# Exploring a nanobody against a cupin domain-containing protein

The target is a cupin domain-containing protein from Micrococcales.

Target sequence: MLQATTIILEHTSIPPEQVVEGSPTTGLAVLVEGTPEIGVWEHTPGVSTDIEVDELHVVLAGDATLEIEGHETLYLVPGAIVRLTTGMRTTWTVRETLRKLYVA

Starting nanobody, numbered sequentially rather than by an antibody scheme: QVQLVESGGGVVQPGRSLRLSCAASGFLSVHTVLGWYRQAPGKQRELVASIRRLVDYTNYADSVKGRFTISRDNSKNTMYLQMNSLKPEDTAVYYCATWFPGFSPYSPYAHWGQGTQVTVSS

Folding the sequences together gives this model.
């Protein structure tokens, strides 16, 4: 049995060219290697950009706004389920550390 | 286990080109970052270029921008570093590496090749 809400993630800084505001960090752990890959990701408060891969995720904790170019802005709170596709250009505005379980 | 094998190093004259290859085997996460580090004699290892495995997102050290190009071929699990307009200061051992954004490049989830020598001299 795995506890996605409580596993400890080691964090590192986000590449500076992806940081818009603050000094956010991210953590990632791969829980299940394979197809699908299942893991836990988190992002501390701050604003960053990214280019996404195909995945489905559920927000486990936190508070954030996710902007996706060409799509409606999403408000992320625990229980939110989002599908991302490869090549989506995103902006993550994180107010409280956001943790998600992803399936990719 | 992820295994990385570099090739393509050698001795070349200034102004010439080399192409490095890195073949990867084993599990690669959808979030994997692939990259090249180099270490010159008496200096610390430095990032040269990186590319995301599954999206077109690249980064380059300022000293190589416009001269070096990183690329990948996911069908062969191989990445490349095209090094044009080589200078004596590019002389170093070049290391292929994979890592995750959420882990240190020195963590158990980071993987390194054994390195390939590039020497640029008259």
């Amino acid at each position: 049995m795995l506890q996605a809400t409580t596993i400890i993630l080691e964090h590192t800084s986000i590449p500076p060219e992806q940081v818009v505001e603050g000094s956010p960090t991210t953590g990632l752990a791969v829980l299940v290697e394979g197809t699908p890959e299942i893991g836990v990701w988190e992002h501390t408060p701050g604003v960053s950009t990214d280019i996404e891969v195909d995945e489905l995720h559920v927000v486990l904790a936190g508070d954030a706004t996710l902007e996706i170019e060409g799509h409606e802005t999403l408000y992320l709170v625990p229980g939110a389920i989002v599908r991302l596709t490869t090549g989506m250009r995103t902006t993550w505005t994180v107010r409280e550390t956001l943790r998600k379980l992803y399936v990719a | 286990q992820v295994q990385l094998v570099e090739s393509g190093g050698g001795v070349v004259q200034p102004g010439r080109s080399l192409r490095l290859s890195c073949a990867a085997s084993g599990f690669l996460s959808v979030h994997t970052v692939l990259g090249w580090y180099r270490q010159a004699p008496g200096k610390q290892r430095e990032l040269v270029a990186s590319i995301r495995r599954l999206v077109d997102y690249t980064n380059y050290a300022d000293s190589v921008k416009g001269r070096f190009t990183i690329s990948r071929d996911n069908s062969k699990n191989t990445m490349y570093l095209q090094m044009n307009s080589l200078k004596p200061e590019d002389t170093a051992v070049y290391y292929c590496a994979t890592w995750f954004p959420g882990f240190s490049p020195y963590s158990p989830y980071a993987h390194w090749g054994q390195g390939t020598q590039v020497t640029v001299s008259s």

All structures and outcomes here are computed predictions, and none has been tested by experiment.

## 1. H31Q

Q: What happens when glutamine replaces the binder's H31, in CDR1?

A: H31Q is predicted to be severely damaging, so the starting design remains the reference, the best design so far. The histidine ring rests against target L28 and Y102, and a flexible amide may suit that surface poorly. The mutant cannot be placed reliably on the target, so its contacts are unknown.

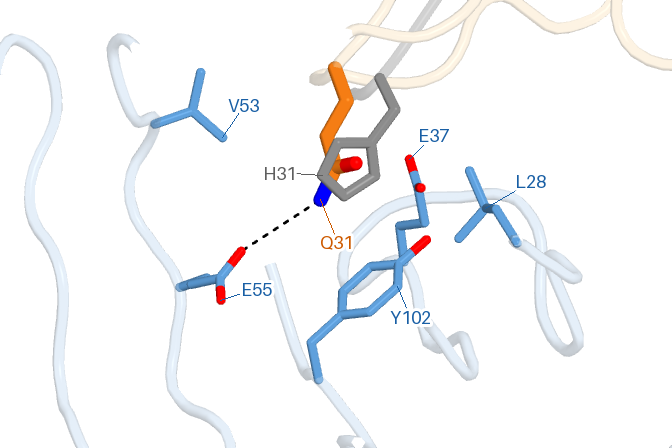
H31Q near target L28 and Y102, with the old side chain gray, the new one orange and target residues blue. Dashes in these pictures mark polar contacts in a single prediction; the discussion ignores those that don't recur across predictions.

## 2. V55F

Q: How does a larger hydrophobic residue fare in CDR2, with V55F?

A: The modelled interaction gets weaker, and valine stays. Valine touches target I51, while phenylalanine also reaches V53 and T86. Elsewhere, binder F103 gains target T12 and G27, and binder F100 loses target V30. The contacts do not clearly explain the decline, but they show that touching more of the target need not help.

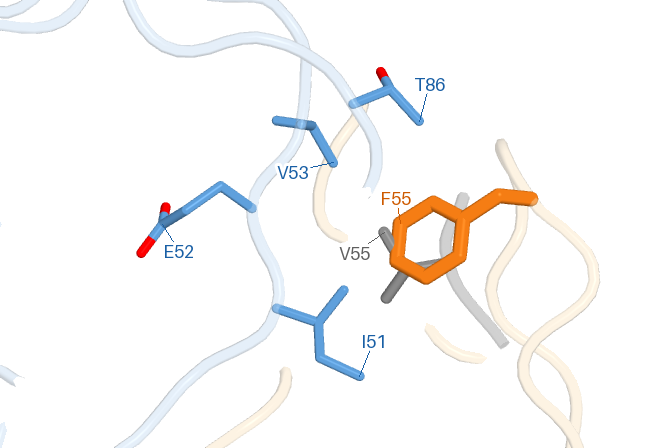
V55F beside target I51, V53 and T86.

## 3. N59D

Q: What does a negative charge in CDR2, N59D, do?

A: It is predicted to be tolerated, and the reference stands. Asparagine hydrogen-bonds to target E17, whereas aspartate, lacking the amide donor, finds no lasting partner. Binder F103 picks up target T12. The bond to E17 appears dispensable.

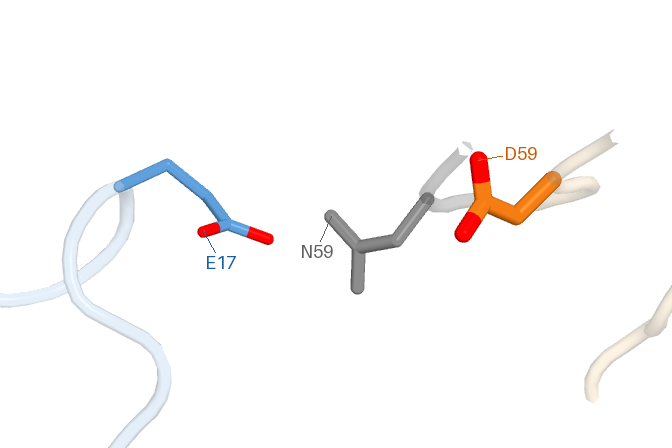
N59D with target E17.

## 4. P101S

Q: In CDR3, what follows from exchanging proline for serine, P101S?

A: The substitution is expected to help, and this mutant becomes the reference. Proline only grazes target T12, and serine only grazes target D50. The gains lie nearby: binder F103 now lies against target T26 and G27, and binder P108 against target E10. Removing proline's backbone constraint may let the loop settle more closely.

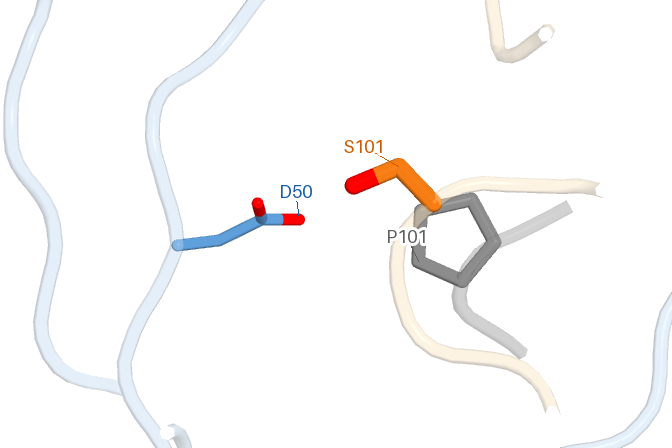
P101S near target D50, with the old binder laid onto the new pose.

## 5. S104N

Q: Does a longer polar side chain in CDR3, S104N, change anything?

A: By the model, binding is about as likely as before, so the substitution is not kept. Serine skims target T12 and S13. Asparagine hydrogen-bonds to S13, and their backbones pair as well. These bonds may only repay the cost of taking polar groups out of water.

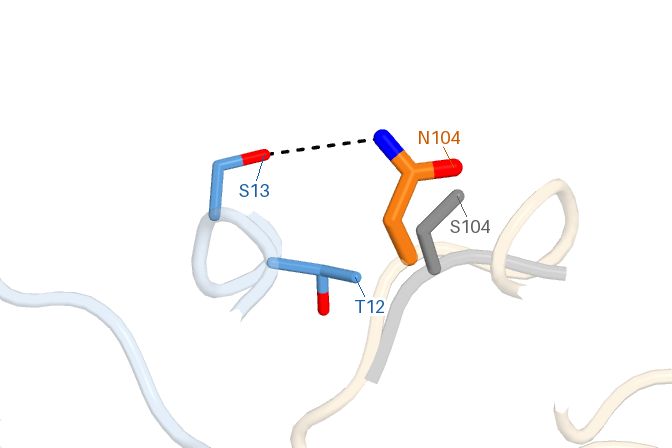
S104N beside target T12 and S13.

## 6. V30F

Q: What if the binder's V30, in CDR1, becomes phenylalanine?

A: V30F is inferior by the score and is dropped. Both residues make a backbone hydrogen bond to target E37 and sit against E37 and A104, but the ring loses valine's contact with target V53. New hydrogen bonds from binder S101 to target D50 and from the binder's G102 backbone to target Q18 do not compensate. The site seems to suit a compact side chain.

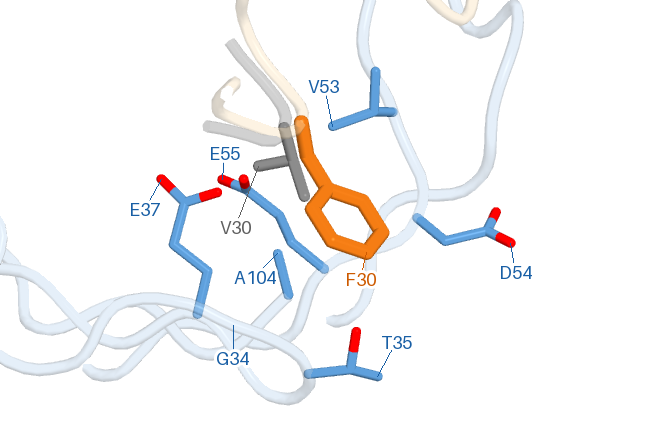
V30F among target residues including E37, V53 and A104.

## 7. P108Y

Q: How does CDR3 respond to P108Y?

A: The modelled interaction is essentially unchanged, as is the reference. Proline leans on target E10, while tyrosine holds no persistent contact. The bonds from binder S101 and G102 to target D50 and Q18 appear, and binder F100 leaves target V30, so gains and losses may cancel.

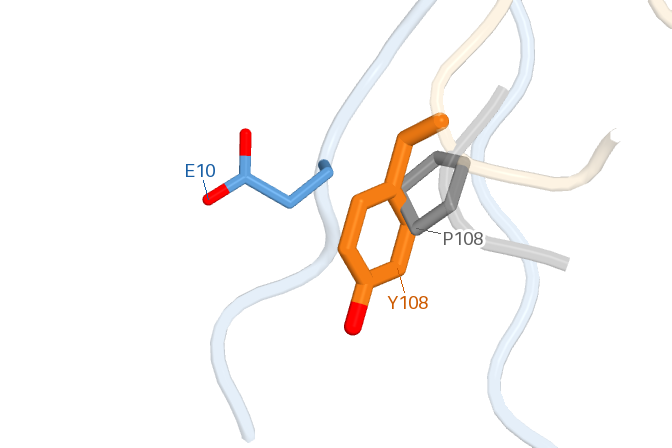
P108Y with target E10.

## 8. V30Y

Q: Back in CDR1, what about a ring with a hydroxyl, V30Y?

A: This is expected to hurt, and valine is retained. Tyrosine trades valine's partners, target E37, V53 and A104, for L28, W41 and Y102, and hydrogen-bonds to target E55 and K100. Binder F27 loses target V30, E33 and E37, with binder L28 taking over the last two. Both aromatic substitutions at this position give up target V53, which suggests that a ring cannot sit where valine does.

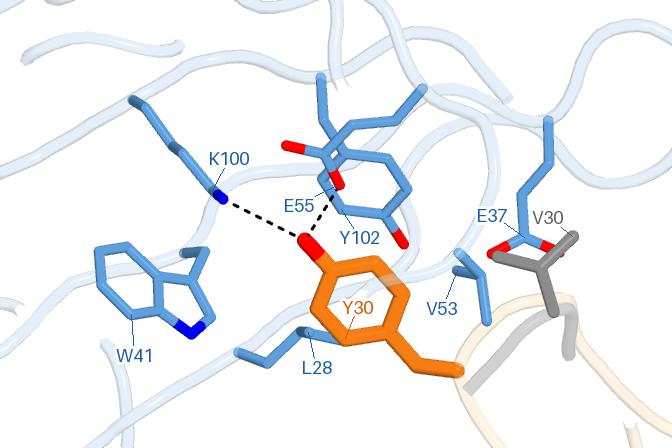
V30Y with target L28, W41, E55, K100 and Y102.

## 9. Y57W

Q: What is the effect of enlarging a CDR2 aromatic, Y57W?

A: The mutant ties with the reference by the score and is not adopted. Either ring lies against target I51, and the extra surface of tryptophan finds no further partner.

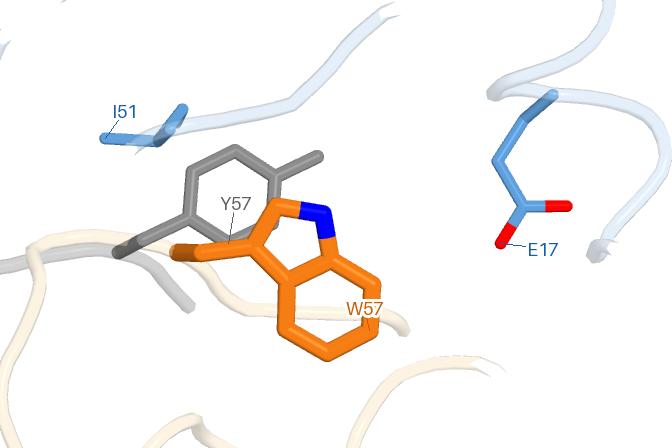
Y57W near target E17 and I51.

## 10. F103W

Q: And tryptophan in CDR3, F103W?

A: The prediction is that it is tolerated, with no gain, so phenylalanine stays. That ring covers target T26, G27, L28 and W41, whereas tryptophan lies on E10, H11 and T12. Binder P108 loses target E10, and binder Y109 loses target L28. A large aromatic can apparently make up for these losses on a neighbouring patch.

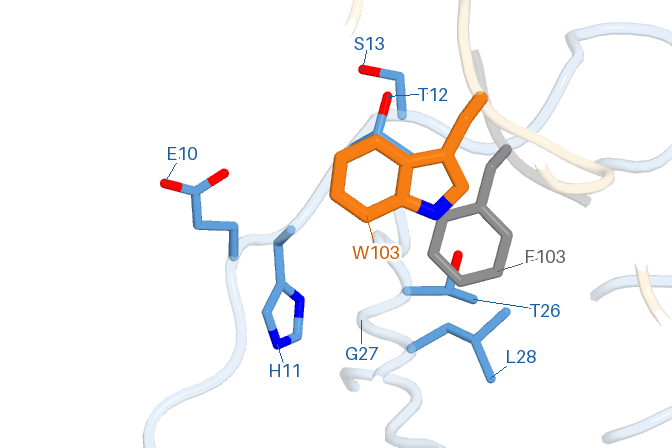
F103W with target E10, H11, T12, T26, G27 and L28.

## 11. Y57N

Q: What happens when a small amide replaces the CDR2 ring, Y57N?

A: It is expected neither to help nor to hurt, and tyrosine remains. Asparagine still touches target I51. Since tyrosine, tryptophan and asparagine fare alike, this position seems to ask little of its side chain.

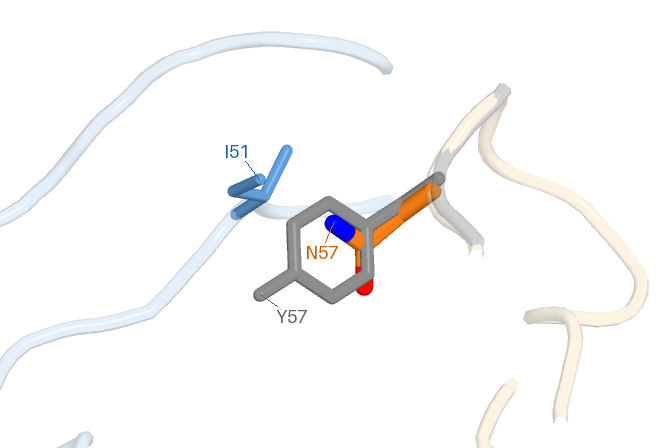
Y57N beside target I51.

## 12. L54E

Q: How does swapping a hydrophobic CDR2 residue for an acid, L54E, turn out?

A: The modelled interaction holds steady, and the reference is unchanged. Leucine merely brushes target V53 and T86. Glutamate rests on V53, while binder F100 loses target V30. The position is probably exposed enough for a charge to stay hydrated.

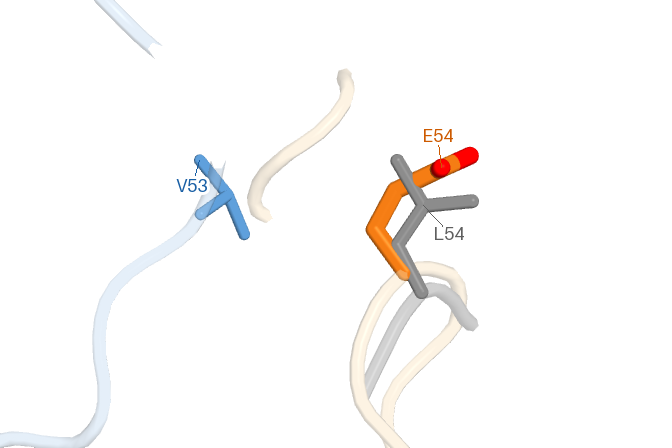
L54E with target V53.

## 13. F103Q

Q: What does glutamine do in place of the CDR3 phenylalanine, F103Q?

A: By the model, this mutant is far less likely to bind, and it is discarded. The ring's contacts with target T26, G27, L28 and W41 vanish, and the nanobody docks differently, with glutamine hydrogen-bonded to target T86. An aromatic here may help fix the binder's orientation.

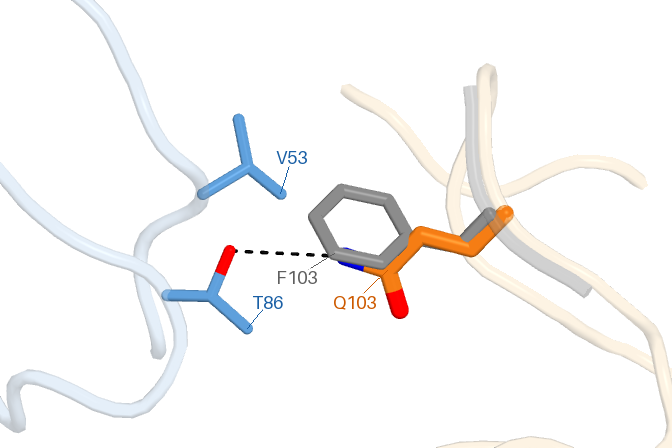
F103Q near target V53 and T86, with the old binder laid onto the new pose.

## 14. Y109W

Q: Further along CDR3, how does Y109W compare?

A: It is level with the reference by the score, so tyrosine stays. Tyrosine contacts target L28 and A29, and tryptophan contacts T12 instead. Binder S101 and G102 gain their bonds to target D50 and Q18, while binder P108 loses target E10. This looks like an even trade.

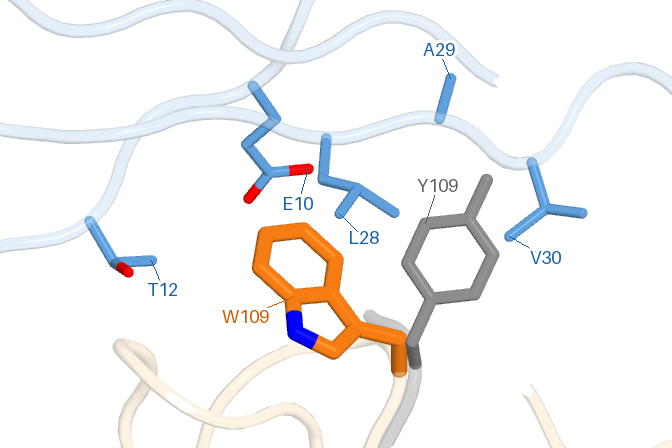
Y109W with target E10, T12, L28 and A29.

## 15. S104D

Q: What comes of placing an acid in CDR3, S104D?

A: The modelled interaction gets stronger, and S104D joins P101S in the reference. Where serine hardly meets target T12 and S13, aspartate makes a backbone hydrogen bond to T12, pairs backbones with S13 and forms another hydrogen bond to S13. Binder S101 and G102 bond to target D50 and Q18, and binder Y109 reaches T12. Binder H31 loses a hydrogen bond to target E55, and binder F100 loses target V30.

Asparagine makes similar bonds to S13 without a predicted benefit. The difference may lie in the carboxylate, a stronger acceptor, or in the additional contacts around the loop.

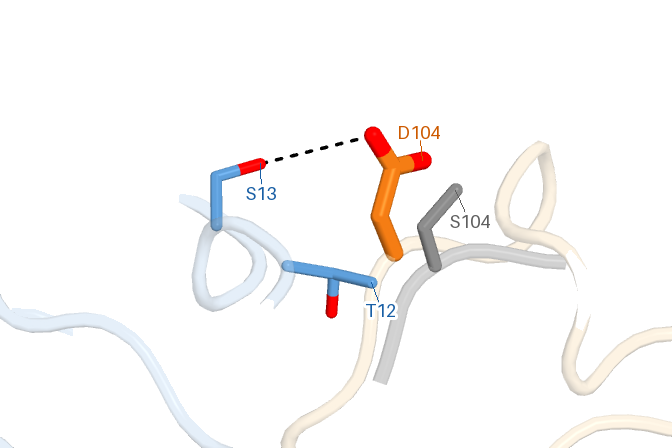
S104D beside target T12 and S13.

## 16. P108G

Q: What if the binder's P108, in CDR3, becomes glycine?

A: P108G is predicted to be advantageous and is carried into the new reference. Proline's contact with target E10 goes, and glycine makes no stable contact of its own, so the contacts do not explain the gain. Tyrosine brought no benefit here in an earlier reference, which hints that glycine's small size or backbone freedom matters more than simply removing proline.

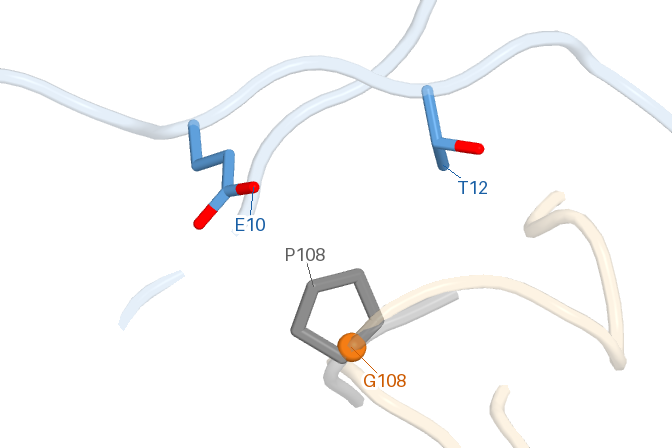
P108G near target E10 and T12.

## 17. Y109K

Q: How does a positive charge in CDR3, Y109K, fare?

A: It is expected to hurt badly, and the reference stands. Tyrosine now hydrogen-bonds to the backbones of target E10 and L28 and lies against E10, T12 and L28. Lysine keeps none of this, despite the acidic E10 nearby. Binder S101 also loses target D50, and binder G102 loses Q18 and T26, although binder V55 gains target I51. Given that tryptophan was tolerated earlier, a broad ring here probably braces the loop.

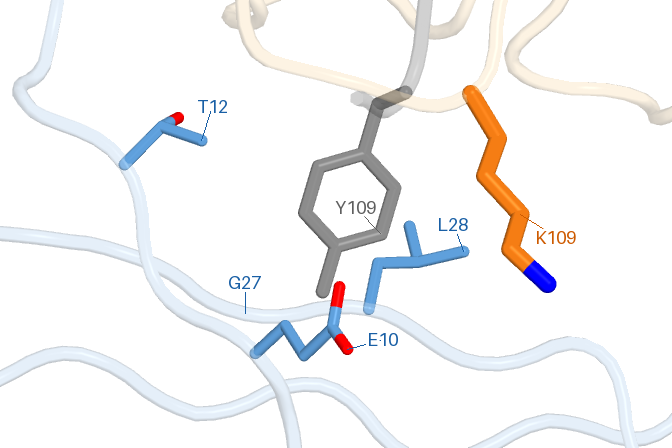
Y109K with target E10, T12, G27 and L28.

## 18. F103S

Q: What is the result of a small polar residue in CDR3, F103S?

A: The mutant is inferior by the score and is set aside. Phenylalanine spans target T12, T26, G27, L28 and W41, of which serine retains only T12. The bonds from binder S101 and G102 to target D50 and Q18 go too, and gains elsewhere, such as a backbone bond from binder G108 to target E10, fall short. Alongside the tryptophan and glutamine mutants, this points to a need for aromatic bulk.

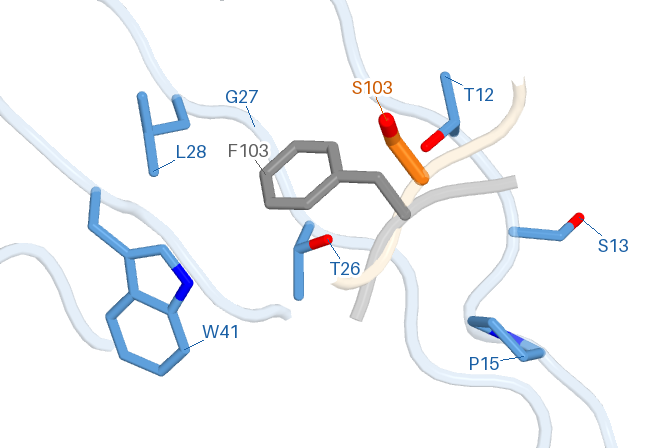
F103S with target T12, T26, G27, L28 and W41.

## 19. S101G

Q: What does another glycine in CDR3, S101G, do?

A: The modelled interaction gets much weaker, and serine stays. Its hydrogen bond to target D50 disappears, with no lasting contact in its place. Binder G102 loses its bond to target Q18, binder F103 leaves T12, and binder D104 loses a bond to S13. Serine may offer a balance, being freer than proline but more ordered than glycine, with a hydroxyl that neither has.

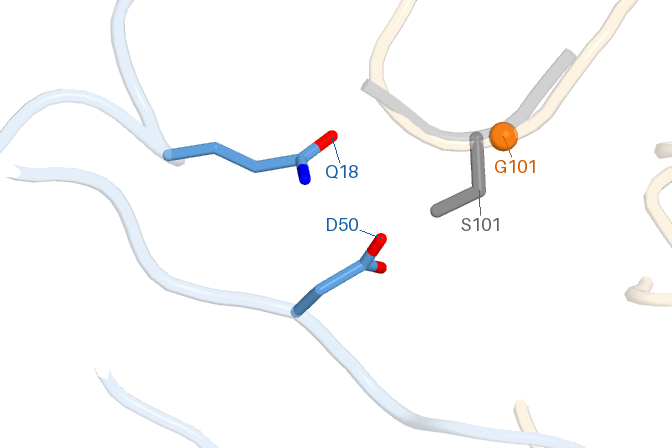
S101G near target Q18 and D50.

## What this target wants from a binder

The best design combines P101S, S104D and P108G, all in CDR3. By the model, it is far more likely to bind than the starting nanobody, and its interface is predicted with confidence.

Final sequence: QVQLVESGGGVVQPGRSLRLSCAASGFLSVHTVLGWYRQAPGKQRELVASIRRLVDYTNYADSVKGRFTISRDNSKNTMYLQMNSLKPEDTAVYYCATWFSGFDPYSGYAHWGQGTQVTVSS

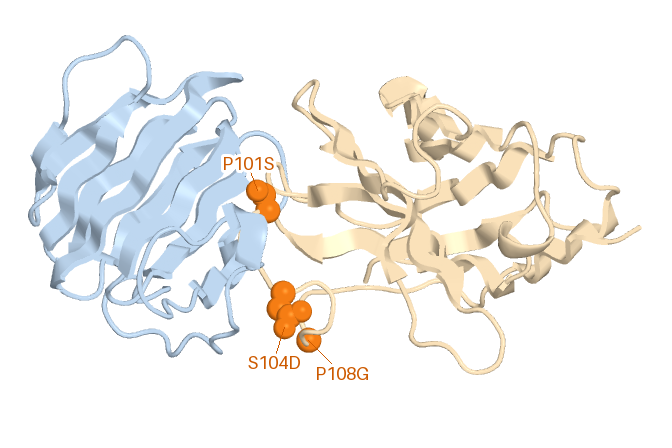
The final complex, with the target pale blue, the binder pale orange and side chains that differ from the start as orange spheres.

The predictions favor a CDR3 that lays aromatic rings around target T12 and L28. Binder F103 also covers target T26, G27 and W41, while binder Y109 adds hydrogen bonds to the target backbone. Tryptophan is tolerated at either position. Around these rings, the preference is for short polar side chains, with binder S101 facing target D50 and binder D104 facing target S13, and for glycine at binder position 108.

In CDR1, the predictions favor a compact valine at position 30, against target E37, V53 and A104, and histidine over glutamine at 31, against target L28 and Y102. Binder F27 and S29 also meet target E37, and in CDR2 binder R52 forms a salt bridge with target D50, though no mutant tests these three. Binder positions 54, 57 and 59 appear permissive.

The substitutions to avoid, by the model, are rings at binder position 30, phenylalanine at 55, glutamine at 31, glycine at 101, and polar, nonaromatic replacements at 103 or 109. Added contacts alone are a poor guide, so judge each substitution by what it does to the whole loop.